Biochemist: Our target is the monooxygenase YcnE from Bacillaceae, and the chain shown may be only one domain of it. Target sequence: MLVLHAFFKVDPNQREEYLGHARQVMEGSKAEEGCNSYHLYEDTLVPNAFVMVEEWKDAAALEYHFGTAHYKAFKEATVGMVVEPPQLVKYEVARKI
The binder is an antibody Fv, a VH paired with a VL. Starting design: VH: EVQLQESGPSLVKPSQTLSLTCSVTGDSKKSFQLSWIRKFPGNKLEYMGYISLSGKTYYHPSLKSRISITRDTSKNQHYLQLSSVTTEDTATYYCANDSRGYWGEGTLVTVSA VL: DIVLTQSPATLSVTPGDSVSLSCRASQSVEKYLHWYQQKSHESPRLLIKYATQLESGIPSRFSGSGSGTDFTLSINSVETEDFGMYFCQQRASKLLTFGGGTKLEIK

Modelled complex:
């Protein structure tokens, strides 16, 4: 089981468009068989600092996700909205208690 | 690929309302964020405002009492209205997609008696 | 308003020269700065996003650097198609502003 955190620093003037695209990728990703959960959160102290918190069945499920049309569409649509490339942090879960 | 084209009158009298249309083609999605920018004589650029994907608007504070940005998603058209114009509003007006860096060709509007 | 000051106002060069264009902000804009090119009778073309990110389809002779208040657009070996106006734009606030421009012209 893998947990992925993807961090985004979004241009203040692109917030609404970014959230629209984020909604679309969340809908597509939640429909994938290998997706356990997929949610977007915002830092309450730092406006427009977002994290996508994702849980994937295994590495094969995550690899499949990166090849989907909804992931590629999100990445393409949001490249002009972030101040730096999104930071991805991946965790291999030893145990869920 | 998205294509943007401005249209409207090239001459407007002082105190009238300037009205422009931006036609959007080449996008299979019927809605996207659109900005209006103008370039004054002397190459000064001014960001006027935008309408978001959800239809929310933001206007430059100096224009807030005179500007309206609207859209018709069924026609893929966006509209700029600027009321009570003066000769200082003479400029080339552009519509643009900020996230993609696409700009229309621009249209020169002269405000003259 | 965040004021962007571009220098020089005009830069006269011969093709093959390497040049740098300056943009200074009146307060920090972090990396929220874009560079545009506008040739005569054309619409602006986005060159550099967020200070350093080269836009797709822009030649690699263009590069951007800086953060905070001081930004530079560099052109390595200027070509004849590069002559025109160059503008910086800040996006750190909802009140977006542009610099006054630098005209790049043939000697």
């Amino acid at each position: 089981m893998l947990v992925l955190h993807a961090f985004f620093k979004v241009d203040p003037n692109q917030r609404e468009e970014y959230l629209g695209h984020a909604r679309q990728v969340m809908e597509g990703s939640k429909a994938e068989e290998g997706c356990n959960s997929y949610h977007l959160y915002e830092d309450t102290l730092v406006p427009n600092a977002f994290v996508m918190v994702e849980e994937w069945k295994d590495a094969a499920a995550l690899e499949y996700h990166f090849g989907t049309a909804h992931y590629k569409a999100f990445k393409e649509a949001t490249v002009g909205m972030v101040v730096e490339p999104p930071q991805l942090v991946k965790y291999e879960v030893a145990r869920k208690i | 690929e998205v294509q943007l084209q401005e249209s409207g009158p090239s001459l407007v009298k002082p105190s009238q309302t300037l009205s422009l249309t931006c036609s959007v083609t080449g996008d299979s999605k019927k809605s996207f964020q659109l900005s209006w920018i103008r370039k004054f004589p002397g190459n000064k650029l001014e960001y006027m405002g935008y309408i978001s994907l959800s239809g929310k608007t933001y206007y430059h504070p100096s224009l807030k009492s005179r500007i309206s940005i609207t859209r018709d998603t069924s026609k893929n058209q966006h509209y700029l209205q600027l009321s009570s114009v003066t000769t200082e509003d003479t400029a080339t007006y552009y519509c643009a997609n900020d996230s993609r860096g696409y700009w229309g060709e621009g249209t020169l509007v002269t405000v003259s008696a | 308003d965040i004021v962007l000051t571009q220098s020089p106002a005009t830069l006269s060069v011969t093709p093959g020269d390497s040049v740098s264009l300056s943009c200074r902000a009146s307060q920090s804009v972090e990396k929220y700065l874009h560079w545009y090119q506008q040739k005569s009778h054309e619409s602006p073309r986005l060159l550099i996003k967020y200070a350093t990110q080269l836009e797709s389809g822009i030649p690699s002779r263009f590069s951007g650097s800086g953060s905070g208040t001081d930004f530079t657009l560099s052109i390595n070996s200027v070509e004849t198609e590069d002559f025109g106006m160059y503008f910086c734009q800040q996006r750190a606030s909802k009140l977006l502003t542009f610099g006054g421009g630098t005209k790049l012209e043939i000697k």
Which part of the target does it face?

Structural biologist: It faces a loop around D11, P12 and N13, the start of a helix at E16 and E17, and a second loop from G80 to V83, with K9 at the edge. The surface mixes acidic side chains with small hydrophobic ones. VL supplies most of the contacts and VH reaches the helix. Numbering runs sequentially along each chain. Everything we discuss, structures and outcomes alike, is computed by modelling the complex and judging its interface; nothing is measured.

Biochemist: The first variant joins VH Q33L in CDR-H1 to VL Y32N in CDR-L1. What happens?

Structural biologist: It is predicted to bind more weakly than the starting design, which remains the incumbent. Q33 hydrogen-bonds to the backbone of the target's N13, and Y32 lies against K9, D11, P12 and V83. Neither replacement is placed reliably. Leucine cannot make the glutamine's hydrogen bond and asparagine lacks the aromatic ring, so either loss may contribute.

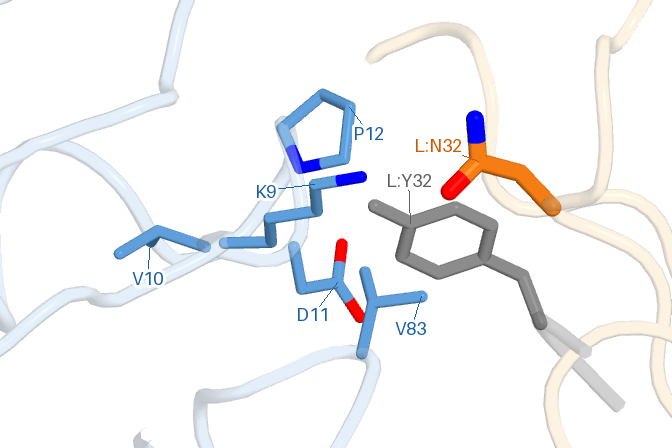
VL Y32N near the target's K9, D11, P12 and V83, with the old side chain in gray, the new one in orange and the target's residues in blue. Here and below, any dashes link polar atoms that lie close in one sampled model; the text goes by what most predictions agree on, which may be fewer bonds.

Biochemist: Now VL Y32N+R91Y on the incumbent, with R91 in CDR-L3?

Structural biologist: This one underperforms in silico, so nothing is carried forward. R91 forms a salt bridge with the target's D11, and its backbone hydrogen-bonds to N13. The model is unsure where both new side chains go. Tyrosine has no positive charge to offer D11, a likely part of the cost, though the pair cannot separate it from the loss at Y32.

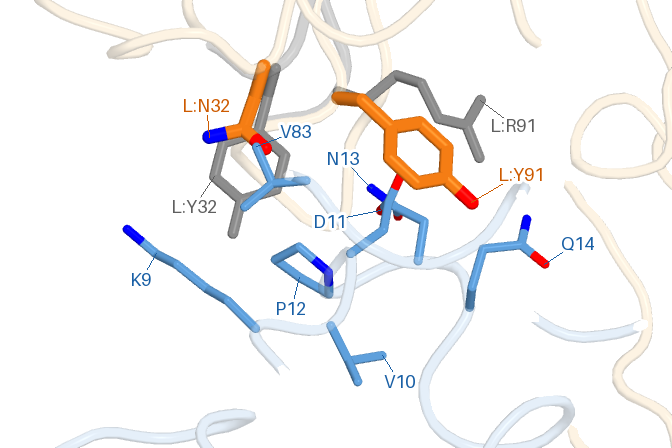
VL Y32N+R91Y, laid onto the earlier design's pose, near the target's K9, D11, P12, N13 and V83.

Biochemist: Take VL E30Q alone, in CDR-L1.

Structural biologist: The modelled interaction gets weaker, and the incumbent stays. E30 makes a salt bridge with the target's K9. Glutamine is similar in size but neutral, so the lost charge pairing is the probable reason; its own position is uncertain.

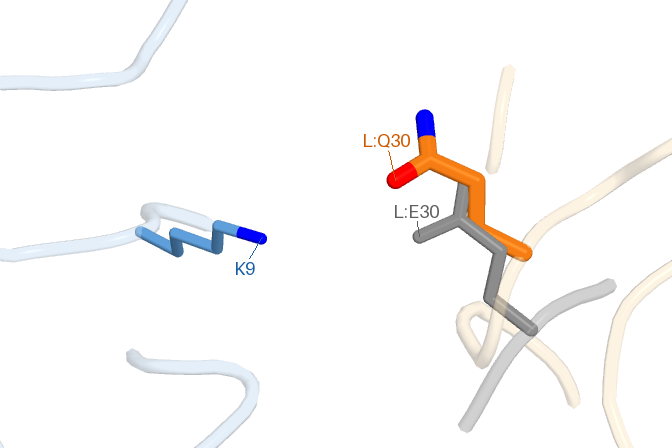
VL E30Q near the target's K9.

Biochemist: Next, VH K29N in CDR-H1 together with VL Y50K in CDR-L2?

Structural biologist: Binding is predicted to weaken, leaving the incumbent unchanged. K29 has no steady contact to lose. Y50 has several: it hydrogen-bonds to the target's D11 and to the backbone of G80, and covers D11, V82 and V83. Lysine has no ring to cover the valines, which may matter here, but the model does not settle either new side chain.

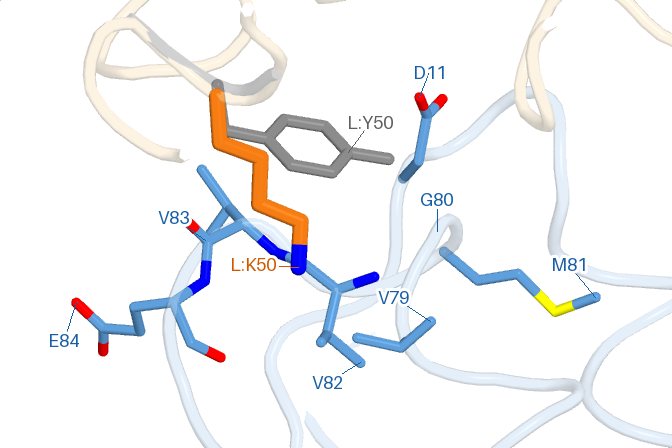
VL Y50K, laid onto the earlier design's pose, near the target's D11, G80, V82 and V83.

Biochemist: And VH R100K, in CDR-H3?

Structural biologist: It is predicted to bind about as well as the incumbent, which keeps its place. R100 only grazes the target's E76 and A77, whereas K100 forms a salt bridge with E17. Both side chains are positive beside acidic residues, which may be why the swap is neutral overall.

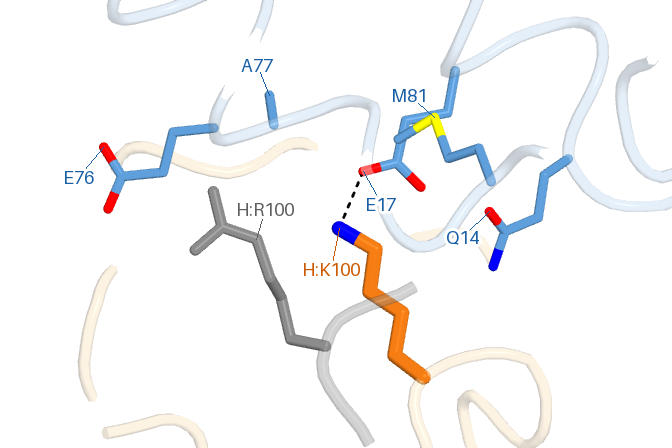
VH R100K near the target's E17, E76 and A77.

Biochemist: What about VH L53S, in CDR-H2?

Structural biologist: It outperforms the incumbent in silico and replaces it. L53 rests against the target's E17. S53 instead hydrogen-bonds to E17 through both its side chain and its backbone, and Q33 now touches E17 too. A small polar residue probably suits a charged glutamate better than a greasy one does.

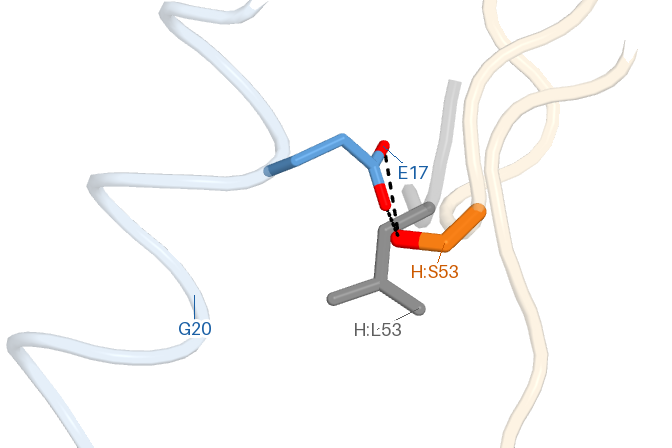
VH L53S near the target's E17 and G20.

Biochemist: On that new incumbent, VL K31S+Y50R?

Structural biologist: The modelled interaction gets far weaker, so S53 goes forward without these edits. K31 merely brushes the target's V83, while Y50 covers D11 and the whole stretch from G80 to V83, with hydrogen bonds to D11 and the backbone of G80. Arginine could in principle pair with D11, but it gives up the aromatic ring, and neither new side chain has a dependable position.

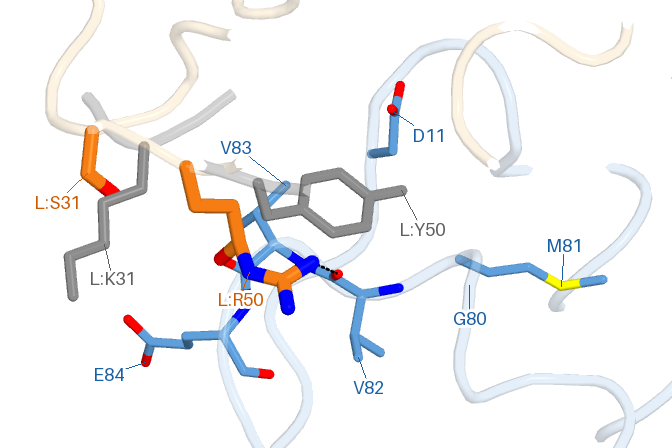
VL K31S+Y50R near the target's D11, G80, M81, V82 and V83.

Biochemist: Then VL K31T by itself?

Structural biologist: No real change is predicted, and the incumbent is kept. T31 makes no steady contact, but others shift. VH Q33 trades its bond to the backbone of the target's N13 for one to Q14, while VL E30 loses its salt bridge with K9 and Y32 moves off D11. Since K31 does little to begin with, the even result is plausible. It also leaves some doubt about how much the E30 to K9 pairing is worth.

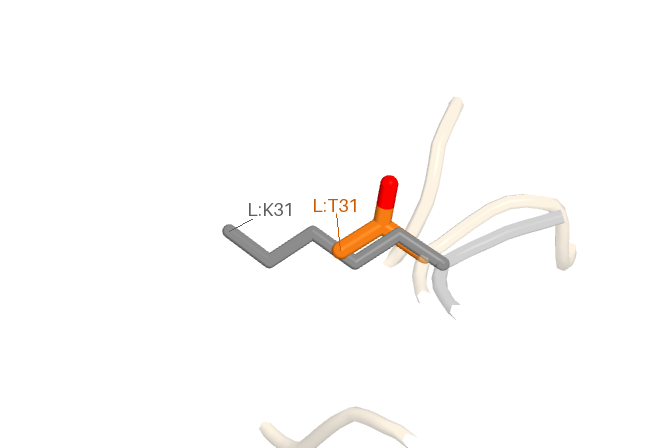
VL K31T, with the old binder laid onto the new pose and no target residue close enough to be drawn.

Biochemist: Consider VL K49S+Y50H, where K49 is a framework residue.

Structural biologist: It is predicted to bind far more weakly, and the incumbent stands. K49 skims the target's V79 and G80; Y50 has the broad contacts already described. Histidine is aromatic but smaller and more polar than tyrosine, so it probably covers the valines less well. Neither replacement is modelled with confidence, and the two effects cannot be divided.

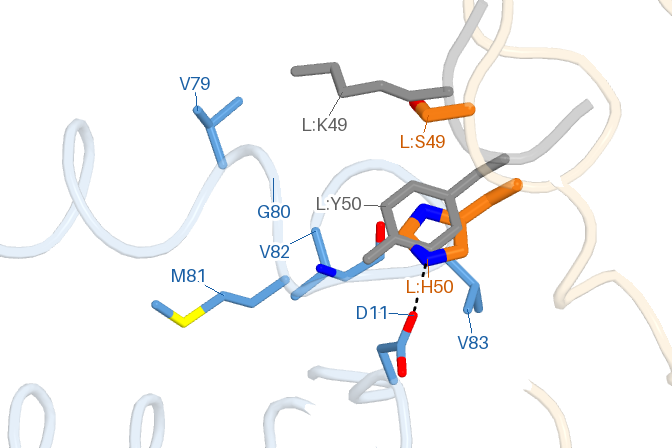
VL K49S+Y50H near the target's D11, V79, G80, V82 and V83.

Biochemist: Now VH S99T in CDR-H3 plus VL Y32N?

Structural biologist: This variant falls far behind the incumbent in the predictions and is dropped. S99 lightly touches the target's Q14 and G80, while Y32 lies over K9, D11, P12 and V83. Losing the tyrosine's ring is a likely contributor. Whether the slightly bulkier threonine also hurts cannot be told, as both placements are doubtful.

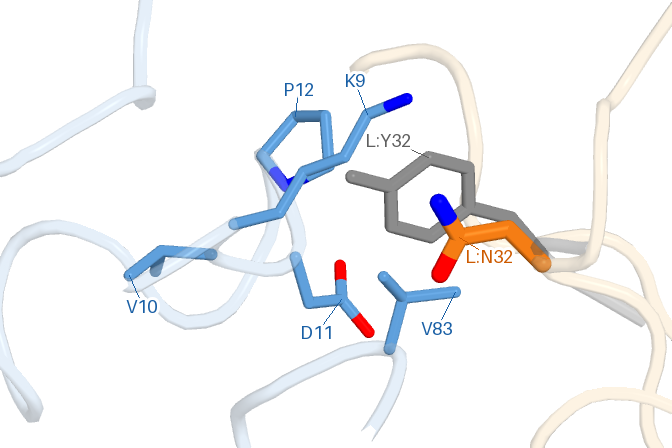
VL Y32N, laid onto the earlier design's pose, near the target's K9, D11, P12 and V83.

Biochemist: Back to CDR-H2, with VH S53Y?

Structural biologist: Binding is predicted to weaken greatly, so S53 stays. That serine holds the target's E17 by side chain and backbone, and no trustworthy position emerges for the tyrosine. Tyrosine can also hydrogen-bond, so its much larger size is the likelier problem.

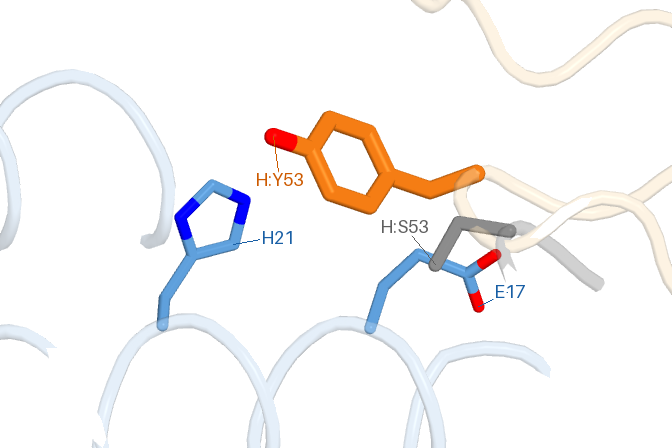
VH S53Y near the target's E17 and H21.

Biochemist: And VL Y32D, with nothing else altered?

Structural biologist: It underperforms by a wide margin in silico, and the incumbent holds. This isolates the position: Y32 covers K9, D11, P12 and V83 on the target, and the aspartate finds no clear place. The missing aromatic surface is a fair explanation, as it would be for asparagine.

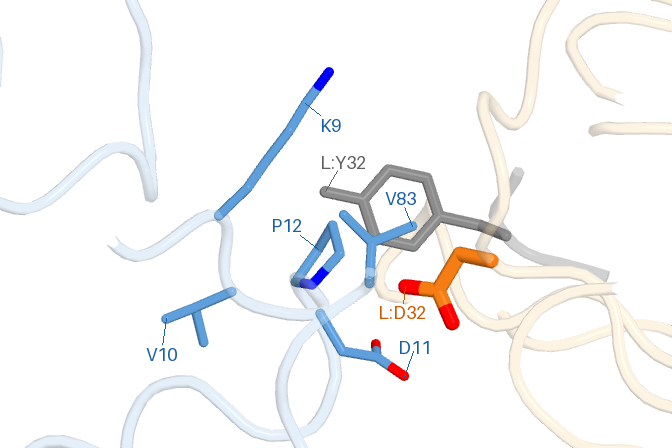
VL Y32D, laid onto the earlier design's pose, near the target's K9, D11, P12 and V83.

Biochemist: Try VH R100N, again in CDR-H3.

Structural biologist: The variant is predicted to bind more weakly, so R100 is retained. The arginine only grazes the target's E76 and A77, and N100 has no steady contact. Asparagine is neutral, and losing a positive charge near E76 would fit both this result and the even one for lysine.

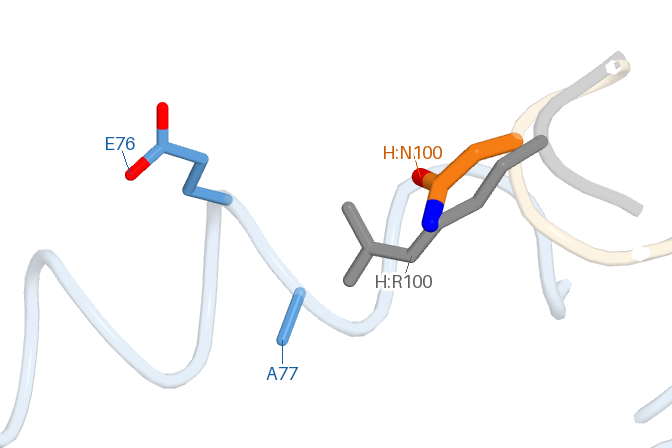
VH R100N near the target's E76 and A77.

Biochemist: How about VL Y32D+Y50G?

Structural biologist: The modelled interaction becomes far weaker, and the incumbent remains. Together the tyrosines cover the target from K9 to P12 and from G80 to V83. Two aromatic rings disappear at once, which probably strips much of that cover. Y32D is already very costly alone, so the share due to Y50G is unknown, and neither new residue is confidently placed.

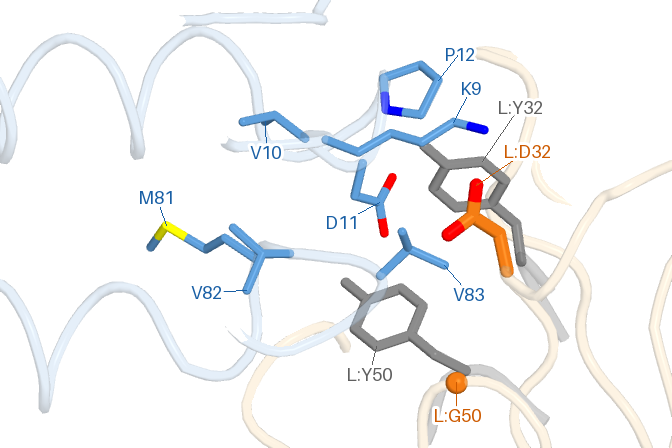
VL Y32D+Y50G, laid onto the earlier design's pose, near the target's K9, D11, P12, V82 and V83.

Biochemist: VH S99I, tested singly?

Structural biologist: It is predicted to weaken binding severely, and S99 is kept. The serine makes only light contact with the target's Q14 and G80, so the contacts alone do not explain so large a drop. Isoleucine is bulkier and nonpolar, and may simply not fit; its modelled position is unreliable.

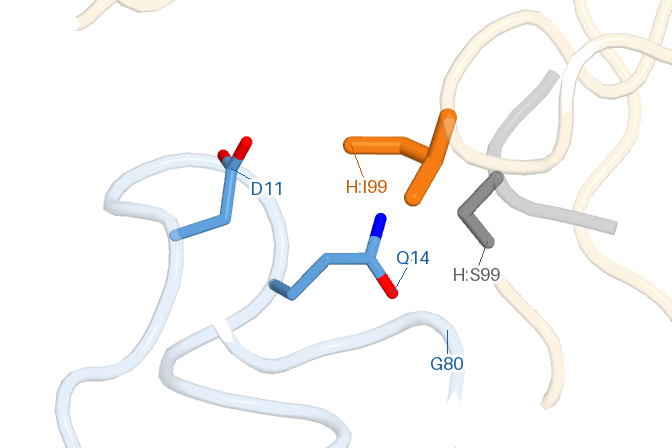
VH S99I near the target's D11, Q14 and G80.

Biochemist: VL R91Y on its own, then?

Structural biologist: It trails the incumbent badly in silico and is not adopted. R91 packs against the target's D11 and forms a salt bridge with it. Tyrosine cannot replace that positive charge, the likeliest reason for the loss, and the model gives it no firm position.

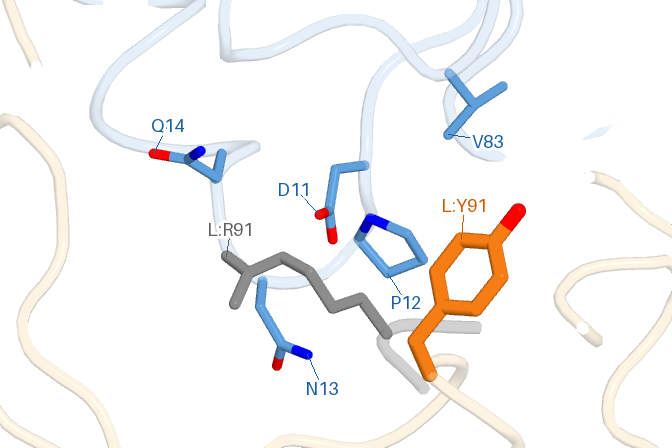
VL R91Y near the target's D11, P12, N13 and V83.

Biochemist: Next, VH S54F in CDR-H2 with VL L96I in CDR-L3?

Structural biologist: This pair is predicted to bind more tightly and becomes the incumbent. S54 has no steady contact, while F54 lies against the target's E17, G20, H21 and Q24. I96 keeps the leucine's contact with N13. Elsewhere, VH K30 gains a salt bridge with E76 and D98 a hydrogen bond to Q14. The phenylalanine's added surface is a plausible source of the gain, but the edits are never separated.

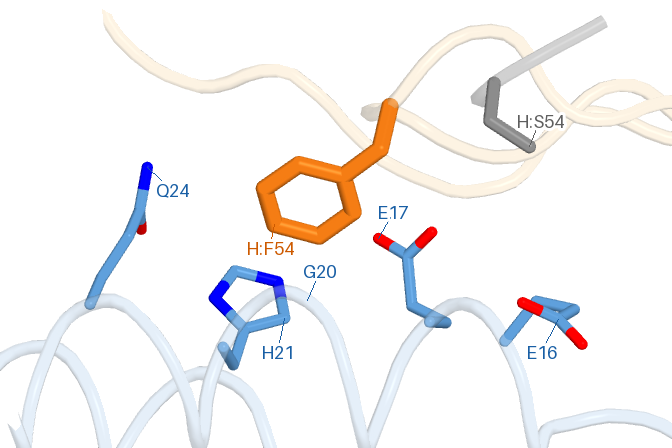
VH S54F near the target's E16, E17, G20, H21 and Q24.

Biochemist: On top of that, VH D98T in CDR-H3?

Structural biologist: It is predicted to strengthen binding and takes over as incumbent. D98 gives up its hydrogen bond to the target's Q14, and T98 just skims N13. In exchange, Q33 bonds to Q14 instead of the backbone of N13, S99 packs against Q14, and VL R91 hydrogen-bonds to N13. F54 loses E17, and VH K56 loses E16. Removing a negative charge from a site rich in acidic residues may help.

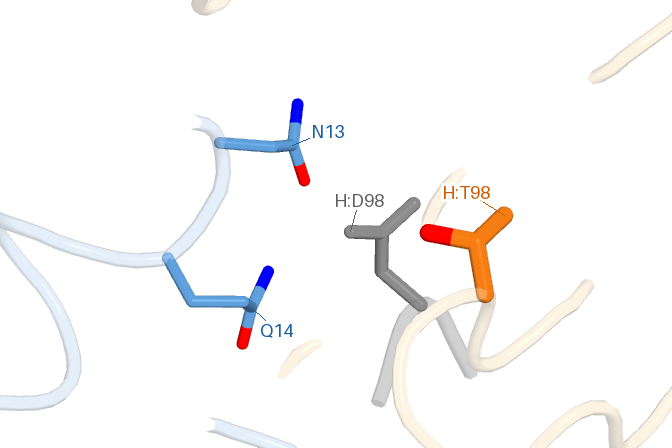
VH D98T near the target's N13 and Q14.

Biochemist: So which design finishes as the best?

Structural biologist: That last one, carrying VH L53S+S54F+D98T and VL L96I. It is predicted to bind far more tightly than the starting design, with a confidently modelled interface. Final design: VH: EVQLQESGPSLVKPSQTLSLTCSVTGDSKKSFQLSWIRKFPGNKLEYMGYISSFGKTYYHPSLKSRISITRDTSKNQHYLQLSSVTTEDTATYYCANTSRGYWGEGTLVTVSA VL: DIVLTQSPATLSVTPGDSVSLSCRASQSVEKYLHWYQQKSHESPRLLIKYATQLESGIPSRFSGSGSGTDFTLSINSVETEDFGMYFCQQRASKLITFGGGTKLEIK

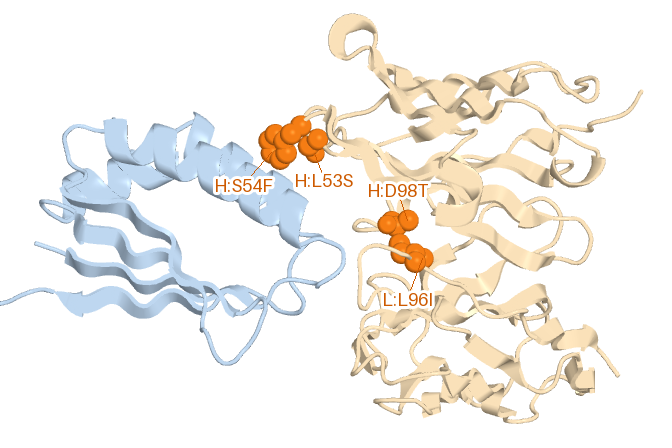
The whole final complex, with the target in pale blue, the binder in pale orange and the side chains that differ from the start as orange spheres.

Biochemist: What does this target want from a binder?

Structural biologist: The predictions favor an aromatic VL Y32 over the loop at D11 and P12, and a positive VL R91 beside D11; single edits support both. VL Y50 looks just as important against D11 and V83, and every variant that replaces it does worse, but always alongside another edit. Facing the helix, VH 53 should be small and polar to meet E17: serine beats leucine, and tyrosine fails. Beside it, a large hydrophobic residue at VH 54 appears to suit G20, H21 and Q24, though its gain arrives together with VL L96I. In CDR-H3, keep VH 99 small near Q14 and G80, keep a positive charge at VH 100 near E76, and prefer threonine to aspartate at VH 98. A negative charge at VL 30 may help through K9, but that evidence is mixed. Above all, avoid trading the VL tyrosines for small or polar residues, removing the positive charge that faces D11, or crowding VH 53 and 99 with bulk.